# Antibody variants against an HNH endonuclease family protein

The target is an HNH endonuclease family protein from Gammaproteobacteria: MNTRHELLMKQSTSAIDTAGNQCAVYRGRWLDPYTGKTFYEARQVDIDHLVPLRWAWDRGADQWSKAKRVQFANDEVNLFAVQASVNRQKGASGALEWLPPSKSFHCQYVARFTRVVKSYGLVLSDYEQQKFRELEEQKCRG

The starting antibody Fv, numbered sequentially along each chain: VH: QVQLQESGPGLVKPSQTLSLTCSFSGFSLTAIDSQVGWIRQPSGKGLEWLAYIDWLDYKYYNPSLKSRLTISKDTSKNQVSLKITSVTAADTAVYFCARAKLGRFDYWGQGTLVTVSS VL: DIQMTQSTSSLSASVGDRVTITCRASQRISNFLAWYQQKPGKAVKLLIYYTKFLQSGVPSRFSGSGSGTDYTLTISSLQQEDFATYFCQQYYKLPLTFGQGTKLEIK

Modelled complex:
């Protein structure tokens, strides 16, 4: 249930089309909140971790059991199907380092980022906590 | 490549205002993770953080200098400035500017010596 | 304010030695700890962040460890270019604070 193709099947808003031995998804419908665009071919999108695995590793995930790391990697609250090129620009950046192109998504992006961080017990410095509050206030104003 | 360079007066008389400028290249203050700070080092002594300014225009100061500090930026010139009012001999130090990444400093200038003397 | 203490101000070693430099915080800093190298006439260089991660371009002979209040920088096989002063820094809480430095002299 944690392969790219399984996640694409789960997140498509339309019937999917598969190829070969029916183990690979190649058509569907994915609304990418980072860009506001809809994609219909699986090759156009990546499954992005909102809170990246490497970012979490730096802040306490290195101490988790393998089972907890797998849970984090597959938790739907932390996953988006997004334009592949935008995902590559994001890389392993947190919300204080990168924001998606769609400005209308900034508030939700920052708020969800902080909720995932808190729910998984990832460590923030006092400075980072202050910066996340300030960023959320700025992006969620009005 | 990221580069930073400090400029300052070299010599300042007590009670005057010390003005420093950091000129940098290889990044922009408009970028989401842009932060620039000032650190000083008195001769033979340790490092003391003074201030930094971030891409959201928030300014942070070391409270030990009791509002003698003013940091500002000029994004069109890729410059950050620091003023220290009412200087004394205790303000004699090498002054560094550095790019920050959420509280750690990944690129530093070479430093500029400022001497406070009558 | 969080005080950072490097109990050793100066340390001598030979090329090839394993060297350990320690740093103690006056309170827990949750691994928000960086190490810097300062050489005369050169810009200060970030070596390690978040206790143990190497900054890009830093040789793998440098490593960091620690937790809570006690942190360590290790150089596994000292090279001639490692002559320098080493500072720890916490970035858990403002004001940002540095250790007093440990000067490493090569015999």
């Amino acid at each position: 249930m944690n392969t790219r193709h399984e996640l694409l099947m789960k997140q498509s808003t339309s019937a999917i089309d598969t190829a070969g031995n029916q183990c690979a998804v190649y058509r569907g419908r994915w609304l990418d909140p980072y860009t506001g665009k809809t994609f219909y071919e699986a090759r156009q999108v990546d499954i992005d971790h909102l809170v990246p695995l490497r970012w979490a590793w730096d802040r306490g995930a290195d101490q988790w059991s393998k089972a907890k790391r797998v849970q984090f990697a597959n938790d739907e609250v932390n996953l988006f199907a997004v334009q592949a090129s935008v995902n590559r620009q994001k890389g392993a950046s947190g919300a204080l380092e990168w924001l998606p192109p769609s400005k209308s998504f900034h508030c939700q992006y920052v708020a969800r980022f902080t909720r995932v961080v808190k729910s998984y017990g990832l460590v923030l410095s006092d400075y980072e906590q202050q910066k996340f509050r300030e960023l959320e206030e700025q992006k969620c104003r009005g | 490549q990221v580069q930073l360079q400090e400029s300052g007066p070299g010599l300042v008389k007590p009670s005057q205002t010390l003005s420093l400028t950091c000129s940098f290249s290889g990044f922009s203050l408009t970028a989401i993770d842009s932060q620039v700070g000032w650190i000083r080092q008195p001769s033979g002594k340790g490092l003391e953080w003074l201030a930094y300014i971030d891409w959201l225009d928030y300014k942070y100061y070391n409270p030990s200098l009791k509002s003698r500090l003013t940091i500002s930026k000029d994004t069109s010139k890729n410059q950050v400035s620091l003023k220290i009012t009412s200087v004394t001999a205790a303000d004699t130090a090498v002054y560094f500017c550095a790019r920050a990444k959420l509280g750690r400093f990944d690129y530093w200038g070479q430093g500029t010596l400022v001497t406070v003397s009558s | 304010d969080i005080q950072m203490t490097q109990s050793t101000s100066s340390l001598s070693a030979s090329v090839g030695d394993r060297v350990t430099i320690t740093c103690r915080a006056s309170q827990r800093i949750s691994n928000f700890l960086a190490w810097y190298q300062q050489k005369p006439g050169k810009a200060v260089k970030l070596l390690i962040y978040y206790t143990k991660f190497l900054q890009s371009g830093v040789p793998s002979r440098f490593s960091g460890s620690g937790s809570g209040t006690d942190y360590t920088l290790t150089i596994s096989s000292l090279q001639q270019e490692d002559f320098a002063t080493y500072f720890c820094q916490q970035y858990y809480k403002l004001p940002l604070t540095f250790g007093q430095g440990t000067k490493l002299e090569i015999k």

All structures and binding changes here are computed predictions, not measurements.

## Across the heavy-chain and light-chain loops

Is predicted binding lower or higher after light-chain K52H, in CDR-L2?

Lower. Neither this candidate nor the starting design has a reliably modelled complex, so contacts cannot explain the drop. The starting design remains the reference, the best design so far.

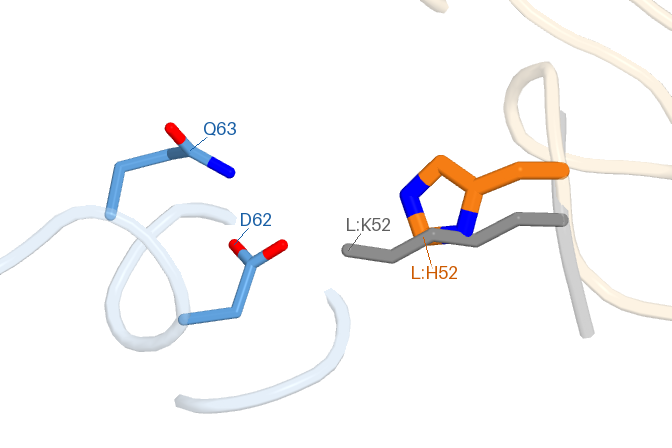
Light-chain K52H is shown near target D62 and Q63, with the old side chain gray, the new one orange and target residues blue. Only one of the repeated predictions is pictured each time, with dashes for its possible hydrogen bonds; the text goes by what most predictions agree on, which may be fewer bonds.

Is heavy-chain Q35I, in CDR-H1, an upgrade?

No, a predicted downgrade. Isoleucine lacks glutamine's hydrogen-bonding amide, but the antibody's placement is too uncertain to identify a lost partner.

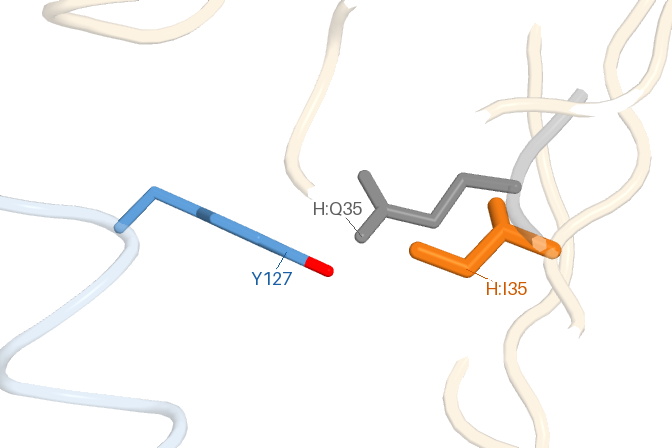
Heavy-chain Q35I is shown beside target Y127.

What happens to binding with heavy-chain L102M, in CDR-H3?

Predicted binding decreases. Methionine is also hydrophobic, though unbranched and more flexible. Without a dependable structure, the cause stays open.

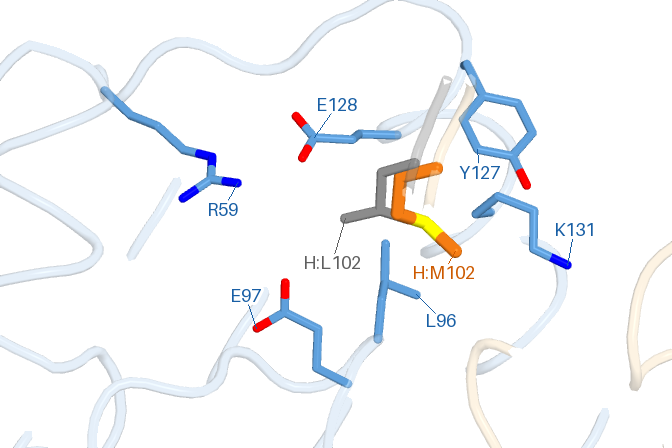
Heavy-chain L102M is shown among target L96, E97, Y127 and E128.

Is binding lost with light-chain L94I, in CDR-L3?

Yes, modelled binding declines. The replacement moves a side-chain branch closer to the backbone, but neither version yields trustworthy contacts.

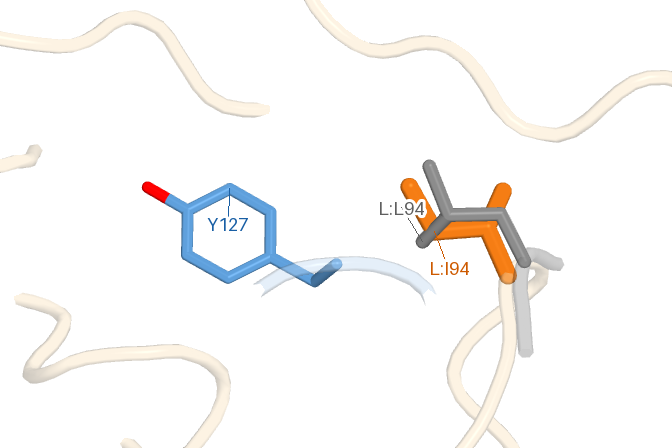
Light-chain L94I is shown near target Y127.

Could heavy-chain W55F with light-chain F32N and Y91H weaken the interaction?

Yes, it is predicted to. Aromatic side chains shrink in CDR-H2, CDR-L1 and CDR-L3 at once. The complex remains uncertain, and no single replacement can be blamed.

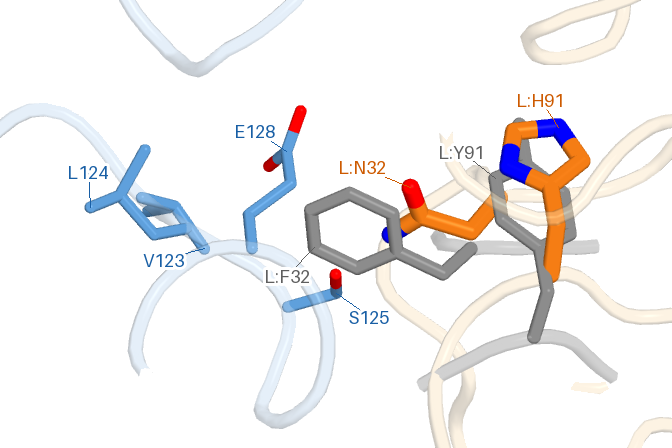
Light-chain F32N and Y91H are shown with target V123, L124, S125 and E128.

Does heavy-chain L102D leave predicted binding lower or higher?

Lower, again with no reliable contacts. Since both charged aspartate and hydrophobic methionine fall short, leucine's shape may matter here. The starting design is still the reference.

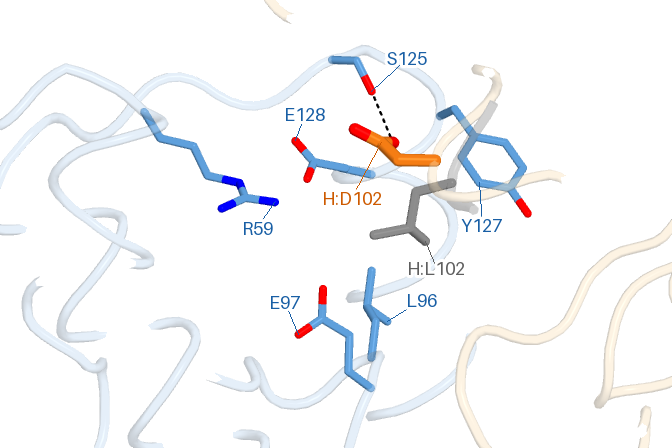
Heavy-chain L102D is shown among target L96, E97, Y127 and E128.

## CDR-H2 and neighbouring loops

Is heavy-chain Y58D an upgrade?

Yes, a predicted upgrade, and this candidate becomes the reference. The complex, uncertain with tyrosine, is now modelled with confidence. The aspartate in CDR-H2 forms a salt bridge with K131 on a target helix, which plausibly outweighs repulsion from nearby target E134.

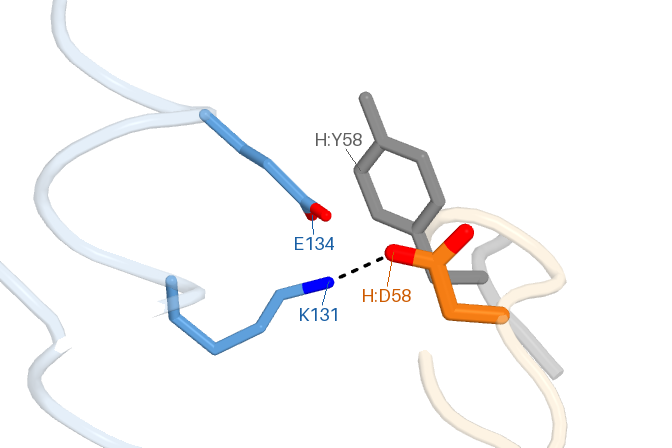
Heavy-chain Y58D is shown with target K131 and E134.

What happens to binding if heavy-chain D58E follows?

Computed binding decreases sharply, so aspartate stays. The arrangement that held the salt bridge to target K131 is no longer reliably predicted. Glutamate keeps the charge but adds a carbon, suggesting that this position needs a short reach as well as an acid.

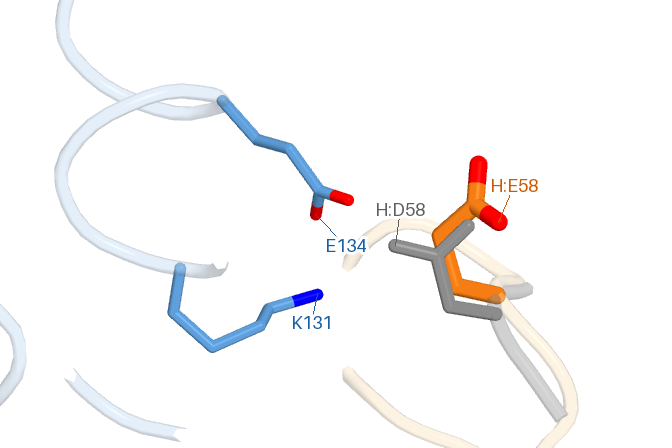
Heavy-chain D58E is shown with target K131 and E134.

Is binding lost with heavy-chain D54K and L102N plus light-chain Y92W?

Yes, predicted binding declines steeply. In the reference, heavy-chain D54 hydrogen-bonds to target Y127 and pairs with target K131, while heavy-chain L102 rests against target L96, E97 and Y127. Light-chain Y92 lies on target V123 and S125 and shares a backbone hydrogen bond with target D126. The candidate cannot be placed reliably. A lysine facing target K131 could repel it, though the three effects are not separated.

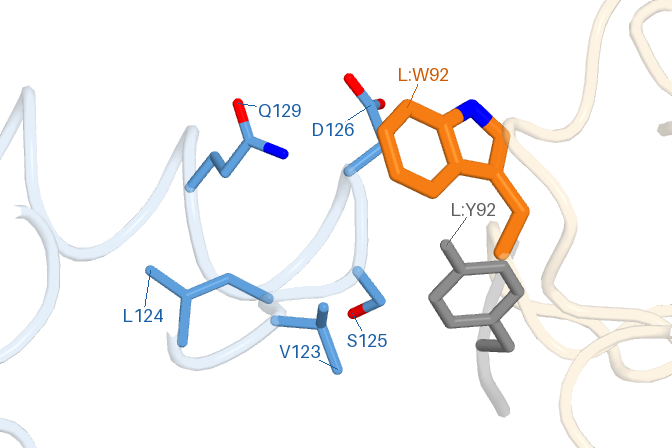
Light-chain Y92W is shown near target V123, S125 and D126.

## The light-chain loops and adjoining heavy-chain sites

Could light-chain F53R, in CDR-L2, weaken the interaction?

Unlikely; it is predicted to strengthen it greatly, and this candidate becomes the reference. Phenylalanine simply rests against target R54 and D58. Arginine keeps that packing and adds a salt bridge to target D58 and a hydrogen bond to the backbone of target R54. These gains probably outweigh having two arginines close together. Elsewhere, light-chain K52 gains a salt bridge with target D62, while light-chain F32 loses contact with target E128.

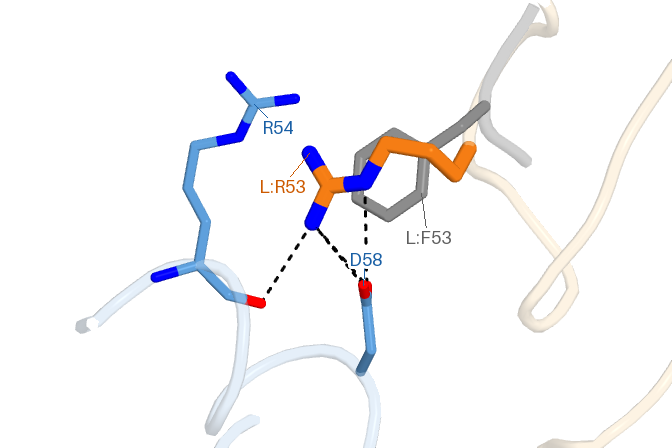
Light-chain F53R is shown with target R54 and D58.

Is predicted binding lower or higher after heavy-chain W55F and L102P with light-chain N31L?

Lower. Heavy-chain W55 lies against target K131, whereas phenylalanine only grazes target Y127. The proline retains contact with target Y127 but loses L96 and E97. Light-chain position 31 trades a hydrogen bond to target D62 for packing on target R59. Heavy-chain Y60 gains a hydrogen bond to target K131, but light-chain K93 loses its salt bridge with target D126. Together, the losses seem to dominate.

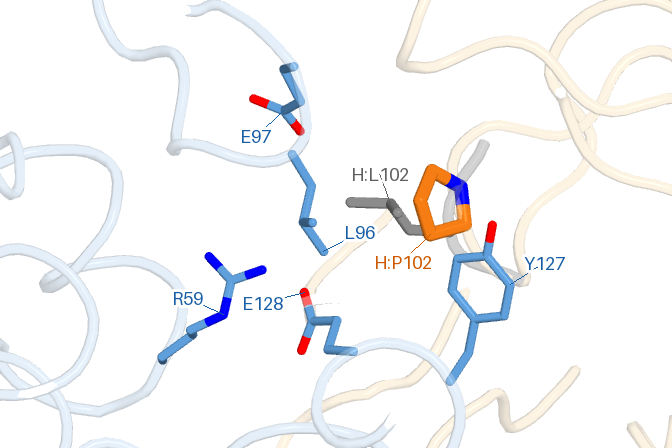
Heavy-chain L102P is shown among target L96, E97, Y127 and E128.

Is light-chain Y91N an upgrade?

No, more of a predicted sidegrade, and the reference stands. Both residues only brush target S125, so the ring apparently contributes little.

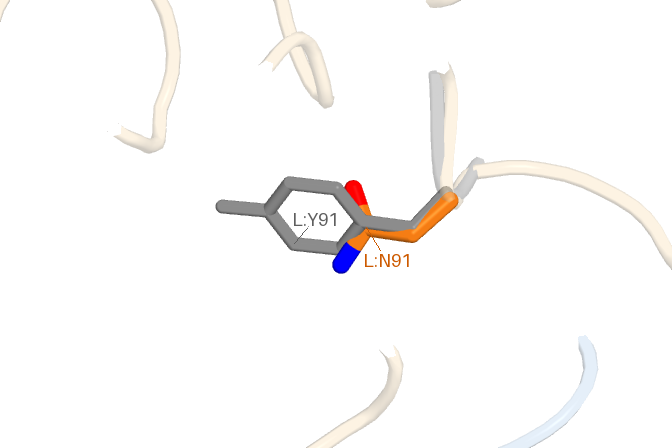
Light-chain Y91N is shown with no target residue close enough to draw.

## Around the target's L96 loop and final helix

What happens to binding with heavy-chain I32E, in CDR-H1?

Predicted binding stays about level, and isoleucine is kept. It packs against target E97 and L99, while glutamate merely skims target L96 and L99. The contacts do not explain why reduced packing costs so little.

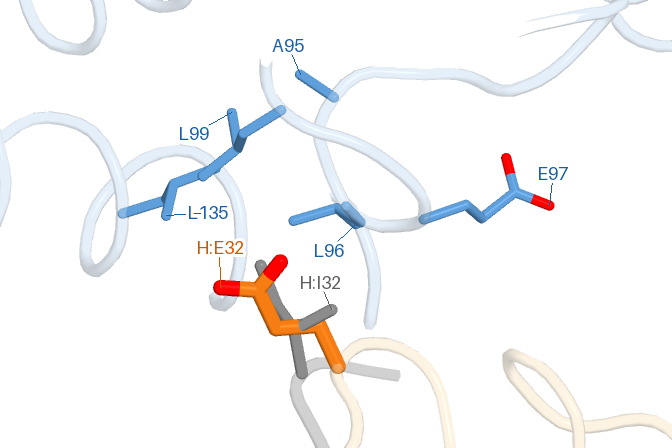
Heavy-chain I32E is shown near target L96, E97, L99 and L135.

Is binding lost with heavy-chain L56F, in CDR-H2?

No, modelled binding is preserved, and the reference is unchanged. Leucine hardly reaches target K131 and E134, while phenylalanine lies against both, plus target L135 and Q138. Heavy-chain I32 also gains contact with target L135. More contact brings no clear benefit here.

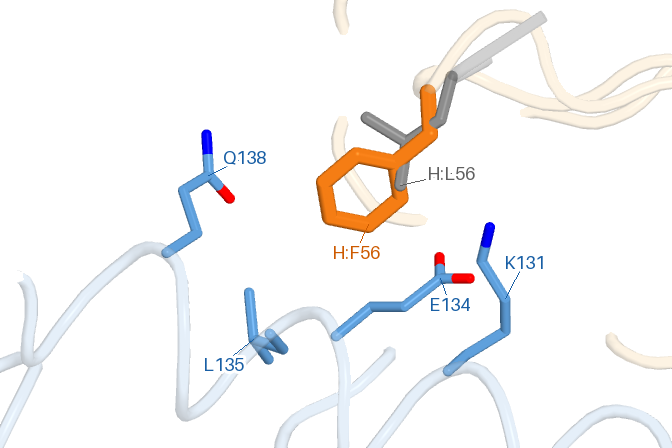
Heavy-chain L56F is shown with target K131, E134, L135 and Q138.

Could light-chain Y92G, in CDR-L3, weaken the interaction?

Unlikely; it is expected to stay similar, and tyrosine remains in the reference. Glycine gives up packing on target V123 and S125 but keeps the backbone hydrogen bond with target D126, which may matter more. New contacts could also compensate: light-chain N31 hydrogen-bonds to the backbone of target D58, and light-chain K52 packs against target D62.

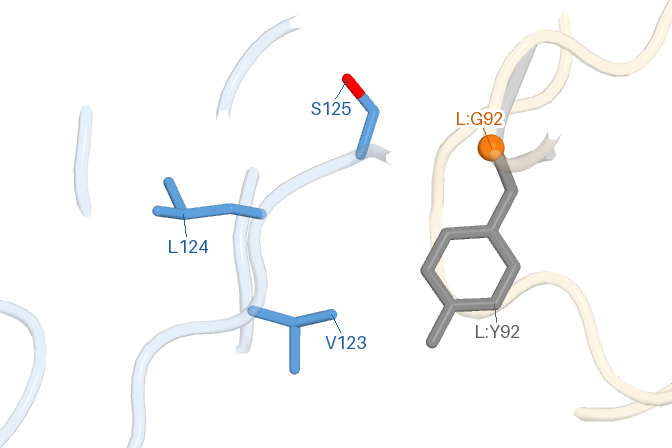
Light-chain Y92G is shown with target V123, L124 and S125.

Is predicted binding lower or higher after heavy-chain D33L and D54L with light-chain L94Y?

Lower. Heavy-chain position 33 adds target L96 to its contact with E97. Light-chain position 94 keeps its backbone hydrogen bond to target D126 and adds packing on target D126 and Y127. However, heavy-chain position 54 loses its hydrogen bond to target Y127 and salt bridge with K131, and now scarcely touches either. Heavy-chain I32 and L102 also lose target L99 and L96, respectively. The missing polar bonds are a plausible cause, though no candidate isolates them.

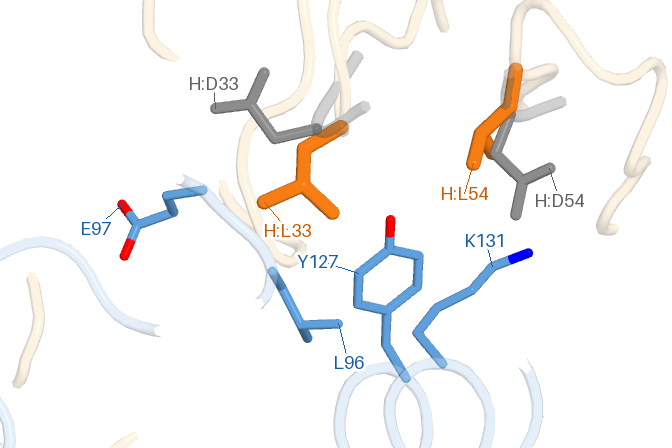
Heavy-chain D54L and D33L are shown with target L96, E97, Y127 and K131.

Is heavy-chain D33G with light-chain K52F and L94K an upgrade?

Yes, a predicted upgrade, and all three are carried forward. Heavy-chain D33 sits against target E97, another acid, whereas glycine makes a backbone hydrogen bond with target L96. Light-chain position 52 exchanges its salt bridge with target D62 for packing on target W57. Light-chain K94 keeps the backbone hydrogen bond to target D126 and adds packing and a salt bridge there, as light-chain K93 loses its own bridge to that residue. Heavy-chain L102 also reaches target E128, and light-chain N31 hydrogen-bonds to the backbone of target D58. The credit belongs to the combination.

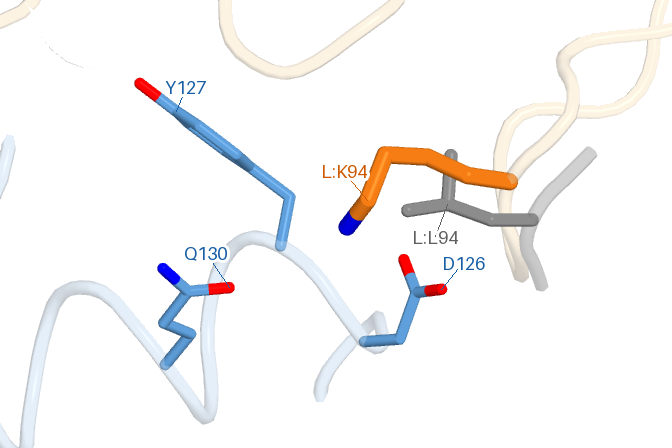
Light-chain L94K is shown with target D126, Y127 and Q130.

## The whole interface

The best design carries heavy-chain D33G and Y58D with light-chain K52F, F53R and L94K, and is predicted to bind far better than the start.

Its sequence: VH: QVQLQESGPGLVKPSQTLSLTCSFSGFSLTAIGSQVGWIRQPSGKGLEWLAYIDWLDDKYYNPSLKSRLTISKDTSKNQVSLKITSVTAADTAVYFCARAKLGRFDYWGQGTLVTVSS VL: DIQMTQSTSSLSASVGDRVTITCRASQRISNFLAWYQQKPGKAVKLLIYYTFRLQSGVPSRFSGSGSGTDYTLTISSLQQEDFATYFCQQYYKKPLTFGQGTKLEIK

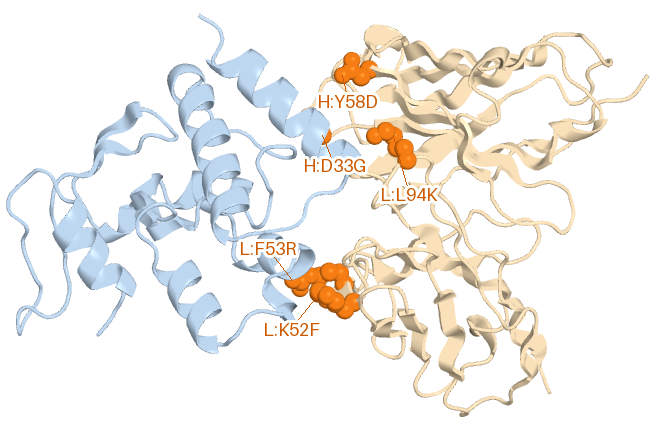
The final complex is shown with the target pale blue, the binder pale orange and side chains that differ from the start as orange spheres.

What does this target want from a binder?

The predictions favor matching charges on two target helices. Target K131 pairs with aspartates at heavy-chain 54 and 58, and target D58 pairs with arginine at light-chain 53. Heavy-chain D58 and light-chain R53 have the clearest support, since each helps as a single replacement. Around target Y127, the predictions prefer a hydrogen-bonding glutamine at heavy-chain 35 and a hydrophobic leucine at heavy-chain 102.

Glycine at heavy-chain 33, phenylalanine at light-chain 52 and lysine at light-chain 94 are favored as a set, meeting target L96, W57 and D126, respectively. Heavy-chain 32 and 56 and light-chain 91 and 92 each tolerate the one replacement tried there alone.

The predictions argue against a longer acid or tyrosine at heavy-chain 58, methionine or aspartate at heavy-chain 102, histidine at light-chain 52, and isoleucine at heavy-chain 35 or light-chain 94. Removing the acid at heavy-chain 54 also looks risky, on evidence from combinations only. Overall, they favor well-placed salt bridges and hydrogen bonds over added bulk.